# Side-chain swaps in a minibinder against PilT

The target is the twitching motility protein PilT from Actinomycetes, possibly a single domain of it. The binder is a helical miniprotein of 80 residues.

Target sequence: MSTIVYDAGALVAAEDGEERMWAIHKRVLARGVAPVVPATVLAEVWRGGRRQHRLGQFVQSCEVEGFSAESARAAGVLLSVAPHGVVDASVVECALRRACPCVTGNRSHLVDLAGTHRINIIDI

Starting binder sequence: MRRSRSRSAARRRTREARWLANMLEAYDDFFSRHGRASEKIERIVERIRRILRNPRTRRARIEAVLLYLDLIDVMEEEAD

In silico complex, binder last:
Amino acid sequence: MSTIVYDAGALVAAEDGEERMWAIHKRVLARGVAPVVPATVLAEVWRGGRRQHRLGQFVQSCEVEGFSAESARAAGVLLSVAPHGVVDASVVECALRRACPCVTGNRSHLVDLAGTHRINIIDI
Amino acid sequence: MRRSRSRSAARRRTREARWLANMLEAYDDFFSRHGRASEKIERIVERIRRILRNPRTRRARIEAVLLYLDLIDVMEEEAD
């Protein structure tokens, strides 16, 4: 059973307490699988402080994946086909490498970066 | 304020329509690459399609997404 990669929009939705995102998260955990959060995604949304307590709890049940030099190079190649941000490219790279779906609120950016590669997207 | 609410509702319905279409497209694309579908897969697909024909409640839309997660799992199981 494959994992699922969360993008920044998924984390923002979780922080805001959005019911759909928390339902997805609970179902993923019930499958016995920790969702993957690329470290670049965490860096994009995490500011620290007490206002992010809910996000902190959410992330504690996820696997935060470091951004390796190999992944950075692969993400860079993806950026050559679409003018999006490095964080979005790292999400696509992670999902392609793991052959798993991605939860996102920004499908068009991820599809652009994936190019001819297939990526299964769960919209939020 | 009235205009803002009306535009917000219209944008939400447009986004939901695109969301539903994207889910159906992703399923059709995944199915076409994996060939024949089992009865189990076809039942999940029919449940998703029934909900997506009339996704009036927030709960129904959440159920459709959760069924899509289940569908991906079953497809991975049967492809291997």

The target's site combines a helical stretch carrying Glu19, Arg20, Ile24, Arg27 and Arg31, strand residues Ile4, Ile122 and Asp123, and loop residues including Ser2, Pro101 and Arg118. The binder meets it mainly with helices 1 and 3.

All structures and outcomes here are computed, and none has been tested experimentally. Each variant is made from, and compared with, the best design so far, called the parent.

## p.Asn22Leu/p.Ile62Ala

The predicted annotation for p.Asn22Leu/p.Ile62Ala is strongly affinity-reducing. In the parent, binder Asn22 in helix 1 rests against target Arg107, and binder Ile62 in helix 3 against target Glu19 and Arg20. The variant cannot be placed reliably. Leucine removes a polar amide and alanine removes nonpolar bulk, so either swap could be responsible.

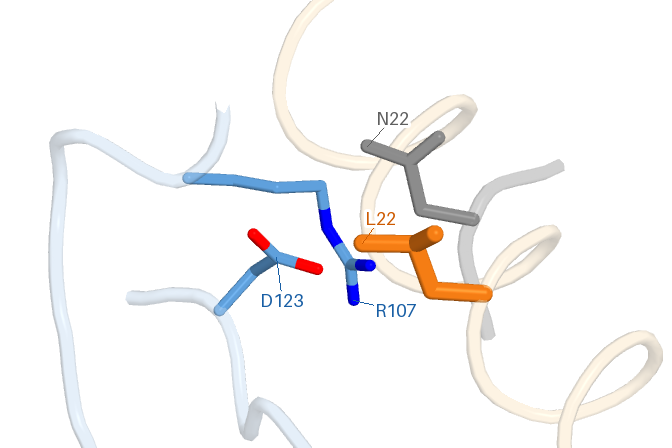
The p.Asn22Leu swap, overlaid on the parent's pose near target Arg107 and Asp123, with the old side chain gray, the new one orange and target residues blue. Only one of the repeated predictions is pictured each time, with dashes for its possible hydrogen bonds; some don't hold up in repeat predictions, and the text doesn't count them.

## p.Phe30Tyr/p.Arg58His

The p.Phe30Tyr/p.Arg58His variant is predicted to be a stronger binder than the parent. In a binder loop, Arg58's salt bridge to target Glu19 gives way to a hydrogen bond and close contact from His58. Binder position 30 has no lasting target contact with either ring, while binder Tyr68 gains a hydrogen bond to the backbone of target Ile121. The shorter histidine may fit Glu19 well, but the swaps share the credit. Both carry forward.

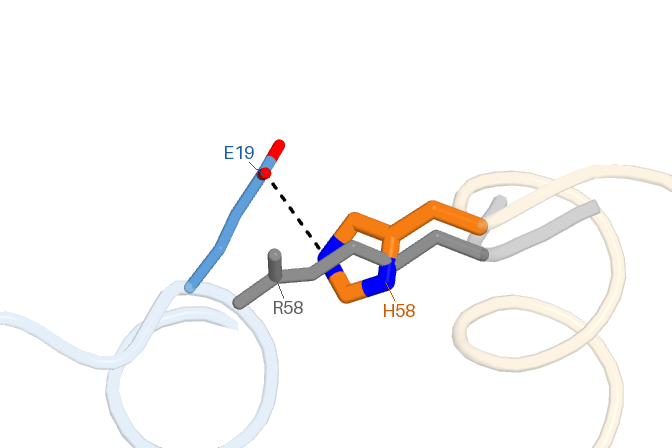
The p.Arg58His swap beside target Glu19.

## p.Arg18Gln/p.Trp19Ala

For p.Arg18Gln/p.Trp19Ala, the computed result is a gain in binding over the parent. Binder Trp19 only grazes target Arg20, whereas Ala19 sits against target Asp123. Neither residue at binder position 18 holds a contact. Binder Glu16 gains a salt bridge to target Arg20 as binder Val65 loses touch with it, and binder Leu69's backbone gains a hydrogen bond to target Arg31. Shedding bulk and positive charge may help helix 1 settle on this arginine-rich surface. Both swaps carry forward.

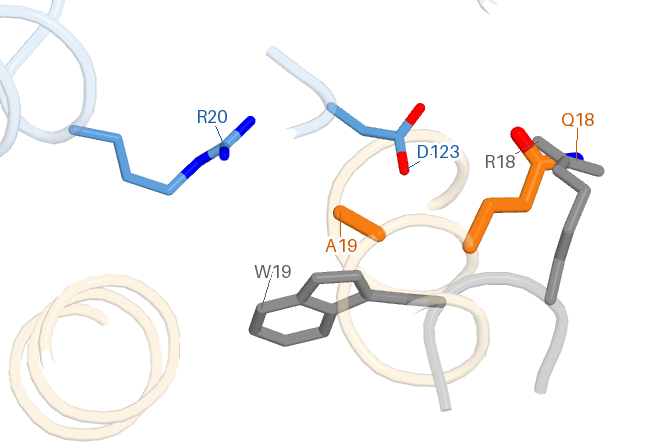
The p.Arg18Gln/p.Trp19Ala swaps with target Arg20 and Asp123.

## p.Arg61Glu/p.Asp73Glu

With p.Arg61Glu/p.Asp73Glu, predicted binding goes down sharply. In the parent's helix 3, Arg61 has no stable partner and Asp73 forms a salt bridge with target Arg31. The variant has no dependable placement. Glutamate preserves the charge at position 73, and the contacts do not explain the loss.

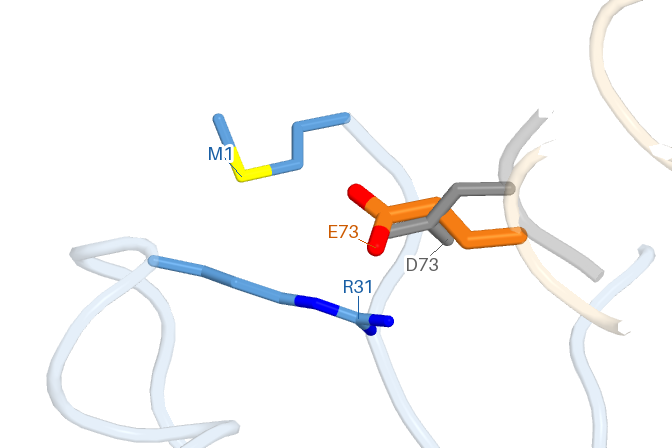
The p.Asp73Glu swap, overlaid on the parent's pose near target Met1 and Arg31.

## p.Arg2Tyr

The p.Arg2Tyr change is predicted to be neutral for binding. This position, at the start of binder helix 1, makes no persistent target contact as arginine or tyrosine, which probably explains its tolerance. The parent stays.

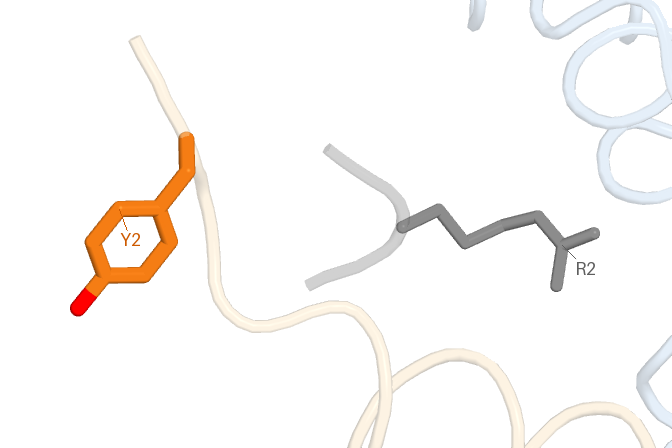
The p.Arg2Tyr swap, with the parent overlaid on the variant's pose and no target residue close enough to draw.

## p.Arg3Tyr/p.Arg15Leu

The p.Arg3Tyr/p.Arg15Leu variant binds worse in the prediction. Binder Tyr3 reaches target Glu44, where Arg3 had no partner. However, binder Arg15's hydrogen bond to the backbone of target Gly105 disappears, and Leu15 merely brushes target Ile124. The binder shifts, losing the link from its Leu69 backbone to target Arg31. Leucine's side chain cannot donate a hydrogen bond, a plausible cost, although Tyr3 could also drive the shift.

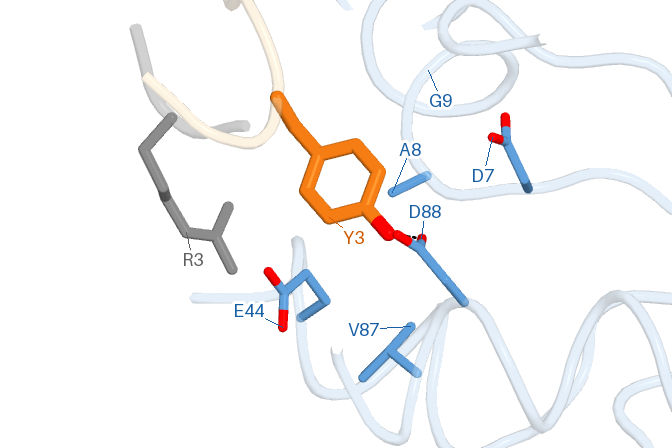
The p.Arg3Tyr swap near target Asp7, Glu44 and Asp88, with the parent overlaid on the variant's pose.

## p.Val65Asn/p.Ile72Tyr

The pair p.Val65Asn/p.Ile72Tyr is annotated as strongly affinity-reducing in the prediction. In binder helix 3, Asn65 keeps valine's contact with target Ile24 and adds target Arg20. Binder Ile72 lies against target Pro101, Asn120 and Ile122; Tyr72 gives up Ile122 and hydrogen-bonds to the backbone of target Ala99. Binder Leu69 also loses its backbone bond to target Arg31. The ring may suit this patch less than a compact aliphatic group, but this variant alone cannot separate the swaps.

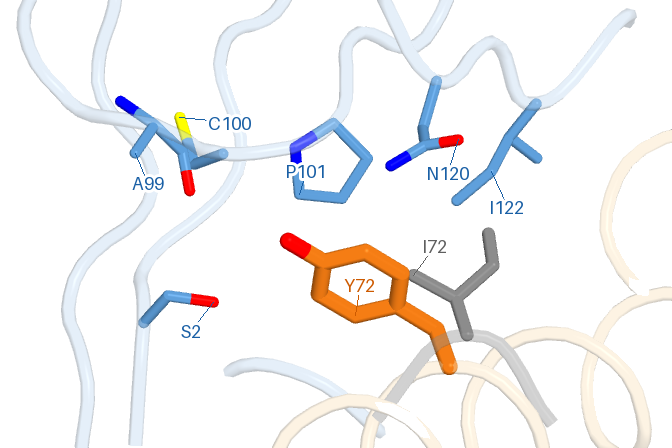
The p.Ile72Tyr swap among target Ala99, Pro101, Asn120 and Ile122.

## p.Asp73Glu

The p.Asp73Glu variant is no different from the parent in predicted binding. Binder Glu73 keeps the salt bridge to target Arg31 and leans on that residue and target Met1, while binder Asp70 also pairs with Arg31. Either acid evidently serves, so the earlier loss with p.Arg61Glu/p.Asp73Glu is not due to this swap alone. The parent is retained.

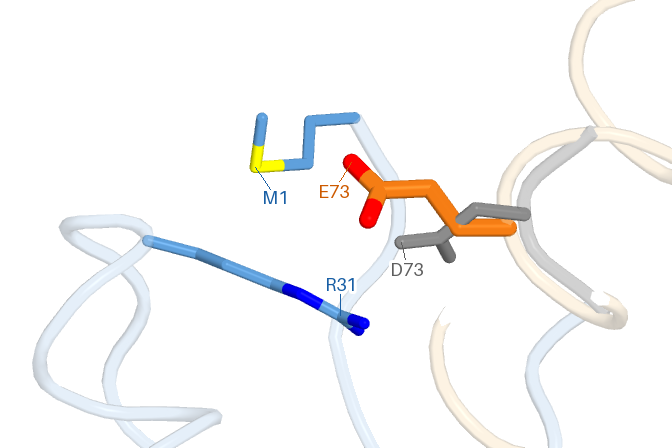
The p.Asp73Glu swap with target Met1 and Arg31.

## p.Ala19Ile/p.Glu76Arg

For p.Ala19Ile/p.Glu76Arg, modelled binding shows a large loss relative to the parent. Binder Ala19 had touched target Asp123, and binder Glu76 in helix 3 had hydrogen-bonded to target Ser2. The variant's position is uncertain. Isoleucine may crowd helix 1, or replacing a hydrogen-bond acceptor with a positive donor may loosen helix 3.

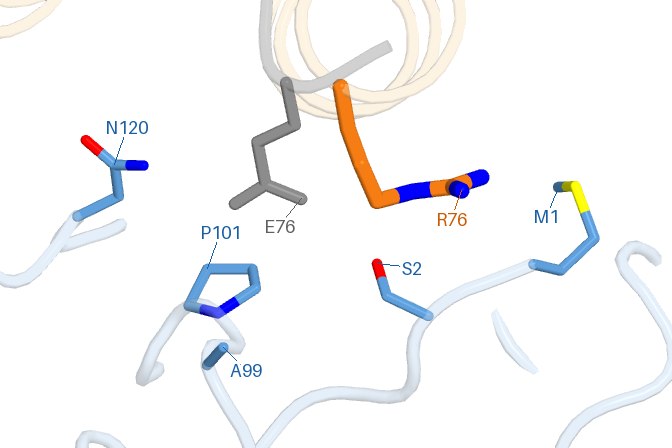
The p.Glu76Arg swap near target Met1, Ser2 and Pro101.

## p.Leu69Gly/p.Glu76Lys

With p.Leu69Gly/p.Glu76Lys, computed binding falls steeply, and no reliable complex emerges. The parent's Leu69 lies against target Ile24, Arg27 and Ile122, and its backbone bonds to target Arg31. Glycine removes that nonpolar side chain and tends to destabilize helices. Lysine reverses the charge of binder Glu76, the partner of target Ser2. Both are plausible costs.

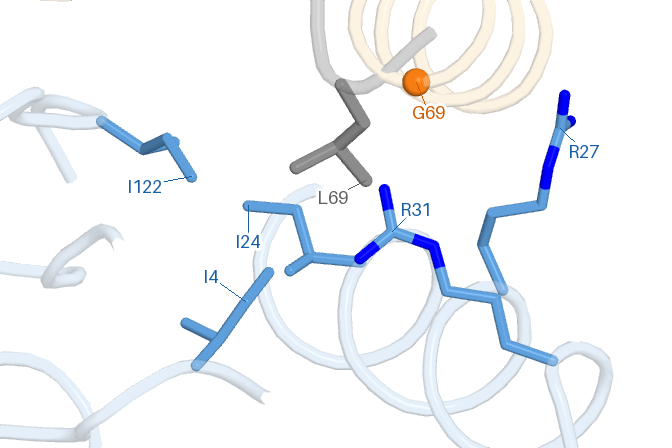
The p.Leu69Gly swap, overlaid on the parent's pose near target Ile4, Ile24, Arg27, Arg31 and Ile122.

## p.Glu16Gln/p.Asp70Glu

The p.Glu16Gln/p.Asp70Glu change is predicted to hurt binding badly. Binder Glu16 forms a salt bridge with target Arg20, but neutral Gln16 holds no contact. Binder Asp70 pairs with target Arg27, whereas the longer Glu70 only skims target Arg31. Binder Leu69 also trades target Ile24 for Ile4. The lost charge pairs may contribute, and position 70 suggests that keeping a charge need not keep its geometry.

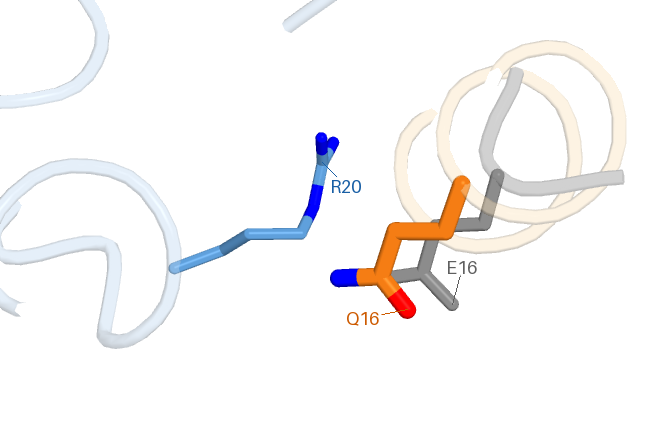
The p.Glu16Gln swap beside target Arg20.

## p.Leu69Gly/p.Glu76Trp

The p.Leu69Gly/p.Glu76Trp variant is expected to bind far worse, and its placement is unresolved. Binder Leu69's nonpolar contact with target Ile24, Arg27 and Ile122 is again removed, while a bulky ring replaces the binder carboxylate that bonded to target Ser2. Gly69 is a common suspect in both variants containing it, but each also sacrifices Glu76.

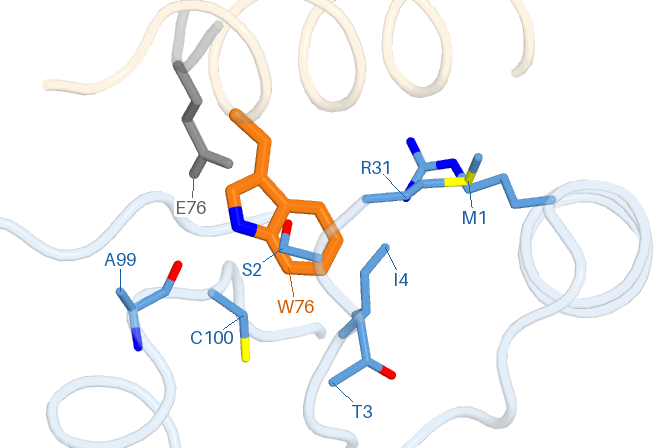
The p.Glu76Trp swap, overlaid on the parent's pose near target Met1, Ser2, Ile4 and Arg31.

## p.Arg15Tyr/p.Asp29Leu

The computed annotation for p.Arg15Tyr/p.Asp29Leu is strongly affinity-reducing. In the parent's helix 1, Arg15 bonds to the backbone of target Gly105, and Asp29 forms a salt bridge with target Arg118. No trustworthy arrangement is found for the variant. Largely nonpolar side chains may be poor partners for these polar groups, though neither swap is isolated.

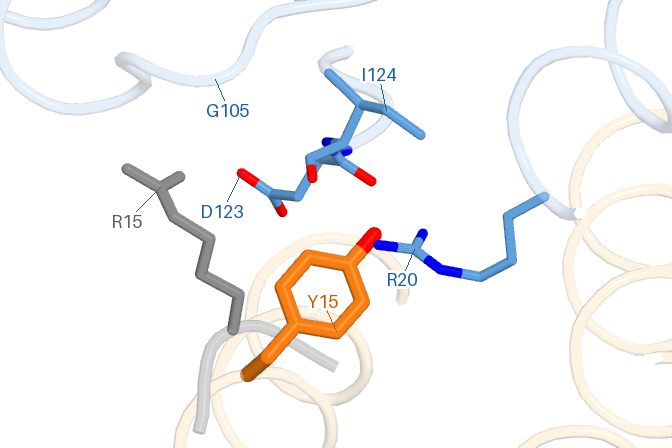
The p.Arg15Tyr swap, overlaid on the parent's pose near target Arg20, Gly105, Asp123 and Ile124.

## p.Val65Asn

The p.Val65Asn variant is a stronger predicted binder than the parent. Binder Val65 touched target Ile24; Asn65 instead lies against target Ile122 and hydrogen-bonds to the backbone of target Asp123. The binder shifts, its Glu76 gaining a bond to the backbone of target Ser2 and its Glu16 losing the bridge to target Arg20. An amide can engage a strand's backbone as valine's side chain cannot, which may favor the new pose.

The swap carries forward. It also implicates Tyr72, alone or in combination, in the earlier p.Val65Asn/p.Ile72Tyr loss.

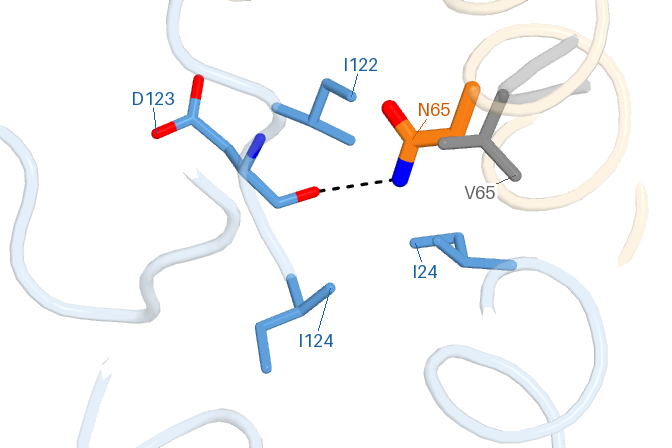
The p.Val65Asn swap among target Ile24, Ile122, Asp123 and Ile124.

## p.Asp28Ala/p.Ile72Tyr

For p.Asp28Ala/p.Ile72Tyr, the prediction is a large loss of binding, with no well-defined complex. Binder Asp28 has no regular target partner, while binder Ile72 nestles against target Pro101 and Ile122. Tyr72 again accompanies a steep drop, suggesting that the ring fits poorly, although Ala28 could act indirectly.

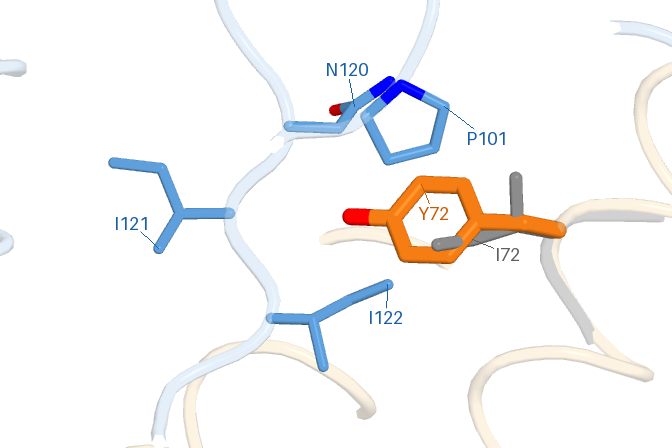
The p.Ile72Tyr swap near target Pro101, Asn120, Ile121 and Ile122.

## p.Glu25Pro/p.Glu76Ala

With p.Glu25Pro/p.Glu76Ala, predicted binding drops markedly. Binder Glu25 lightly touches target Arg118, and binder Glu76 hydrogen-bonds to target Ser2, including its backbone. Neither replacement holds a contact, and binder Asn65 leaves target Ile122. Alanine's side chain cannot accept hydrogen bonds, and proline probably distorts helix 1, so both may contribute.

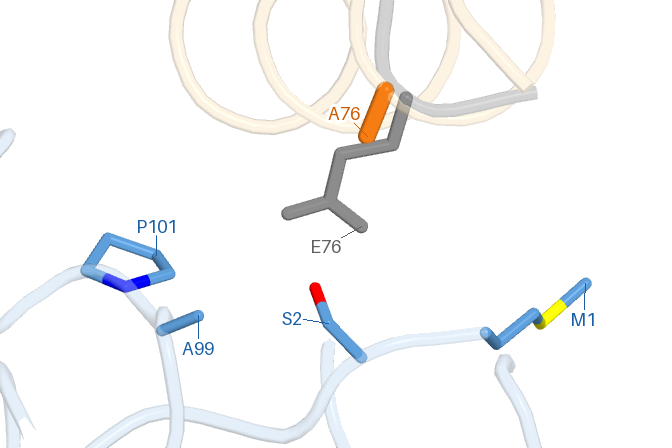
The p.Glu76Ala swap near target Met1, Ser2, Ala99 and Pro101.

## p.Ala26Val/p.Asp70Ala

The p.Ala26Val/p.Asp70Ala change greatly hurts modelled binding and leaves the binder's position in doubt. Binder Ala26 sits just within reach of target Arg118 and Asn120, where branched valine might crowd. Alanine at binder position 70 cannot form aspartate's salt bridge with target Arg27. That bridge also vanishes in the Glu70 variant, which suggests it matters.

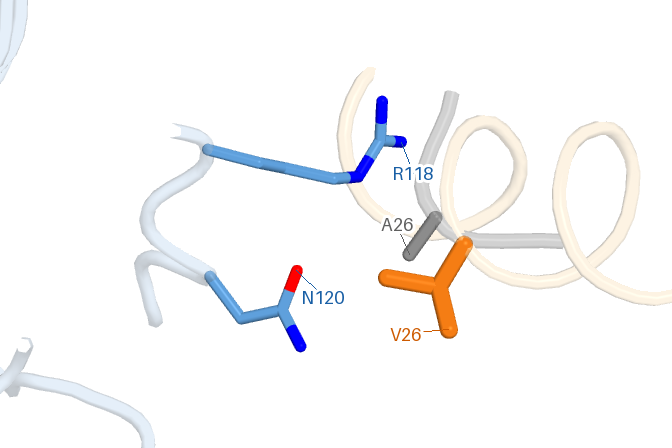
The p.Ala26Val swap beside target Arg118 and Asn120.

## p.Arg61Glu/p.Glu63Arg

The p.Arg61Glu/p.Glu63Arg variant is predicted to bind better. Binder Arg61 scarcely reaches target Asp123, whereas Glu61 forms a salt bridge with target Arg20. Binder position 63 has no sustained contact either way. Binder Asn22 now hydrogen-bonds to target Arg107, although binder Asp29 loses its bridge to target Arg118, and binder Asn65 its bond to the backbone of target Asp123.

The new charge pair is an appealing explanation, but Glu61 also appears in the weaker p.Arg61Glu/p.Asp73Glu variant. Any benefit probably depends on Asn65, Arg63 or the residue at binder position 73. Both swaps carry forward.

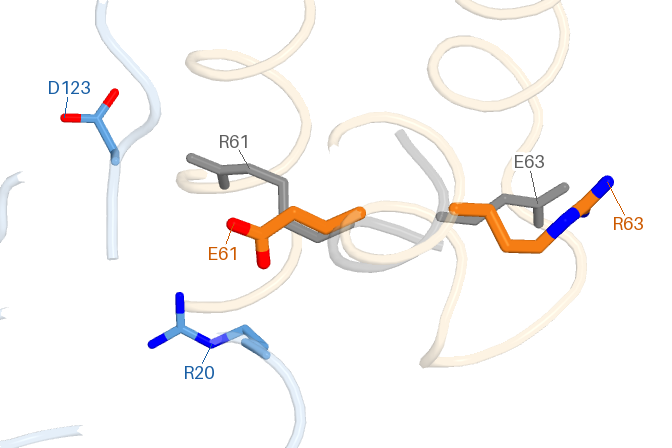
The p.Arg61Glu/p.Glu63Arg swaps with target Arg20 and Asp123.

## The resulting design

The best design combines p.Arg18Gln/p.Trp19Ala/p.Phe30Tyr/p.Arg58His/p.Arg61Glu/p.Glu63Arg/p.Val65Asn. It is predicted to bind far better than the starting binder, with a confidently modelled interface.

Final binder sequence: MRRSRSRSAARRRTREAQALANMLEAYDDYFSRHGRASEKIERIVERIRRILRNPRTHRAEIRANLLYLDLIDVMEEEAD

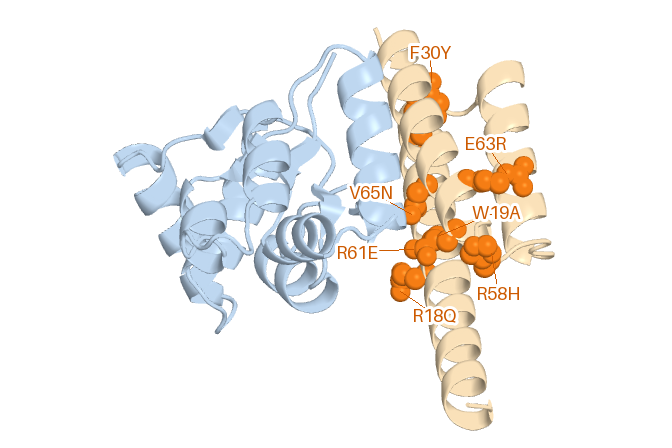
The final complex, with the target pale blue, the binder pale orange and side chains that differ from the start as orange spheres.

## What this target wants from a binder

The predictions favor a helix 3 that combines nonpolar contact with well-placed acids. Binder Ile62, Leu66, Tyr68, Leu69 and Ile72 cover the surface running from target Glu19 and Arg20 through Ala23 and Arg27 to Ile122 and Pro101. Binder Asp70 pairs with target Arg27, either acid at binder position 73 with target Arg31, and binder Glu76 with target Ser2. In the final context, binder Glu61 pairs with target Arg20. Asparagine at binder position 65, beside target Ile122, is the only improvement isolated to a single swap.

On helix 1, the predictions favor a small residue at position 19 and polar ones nearby, with binder Gln18 and Asn22 meeting target Arg107, and binder Glu25 and Asp29 meeting target Arg118.

They disfavor glycine at binder position 69, tyrosine at 72, proline within helix 1, and replacing binder Arg15, Asp70 or Glu76 with the residues tried. These cautions all come from paired swaps, so each remains an inference.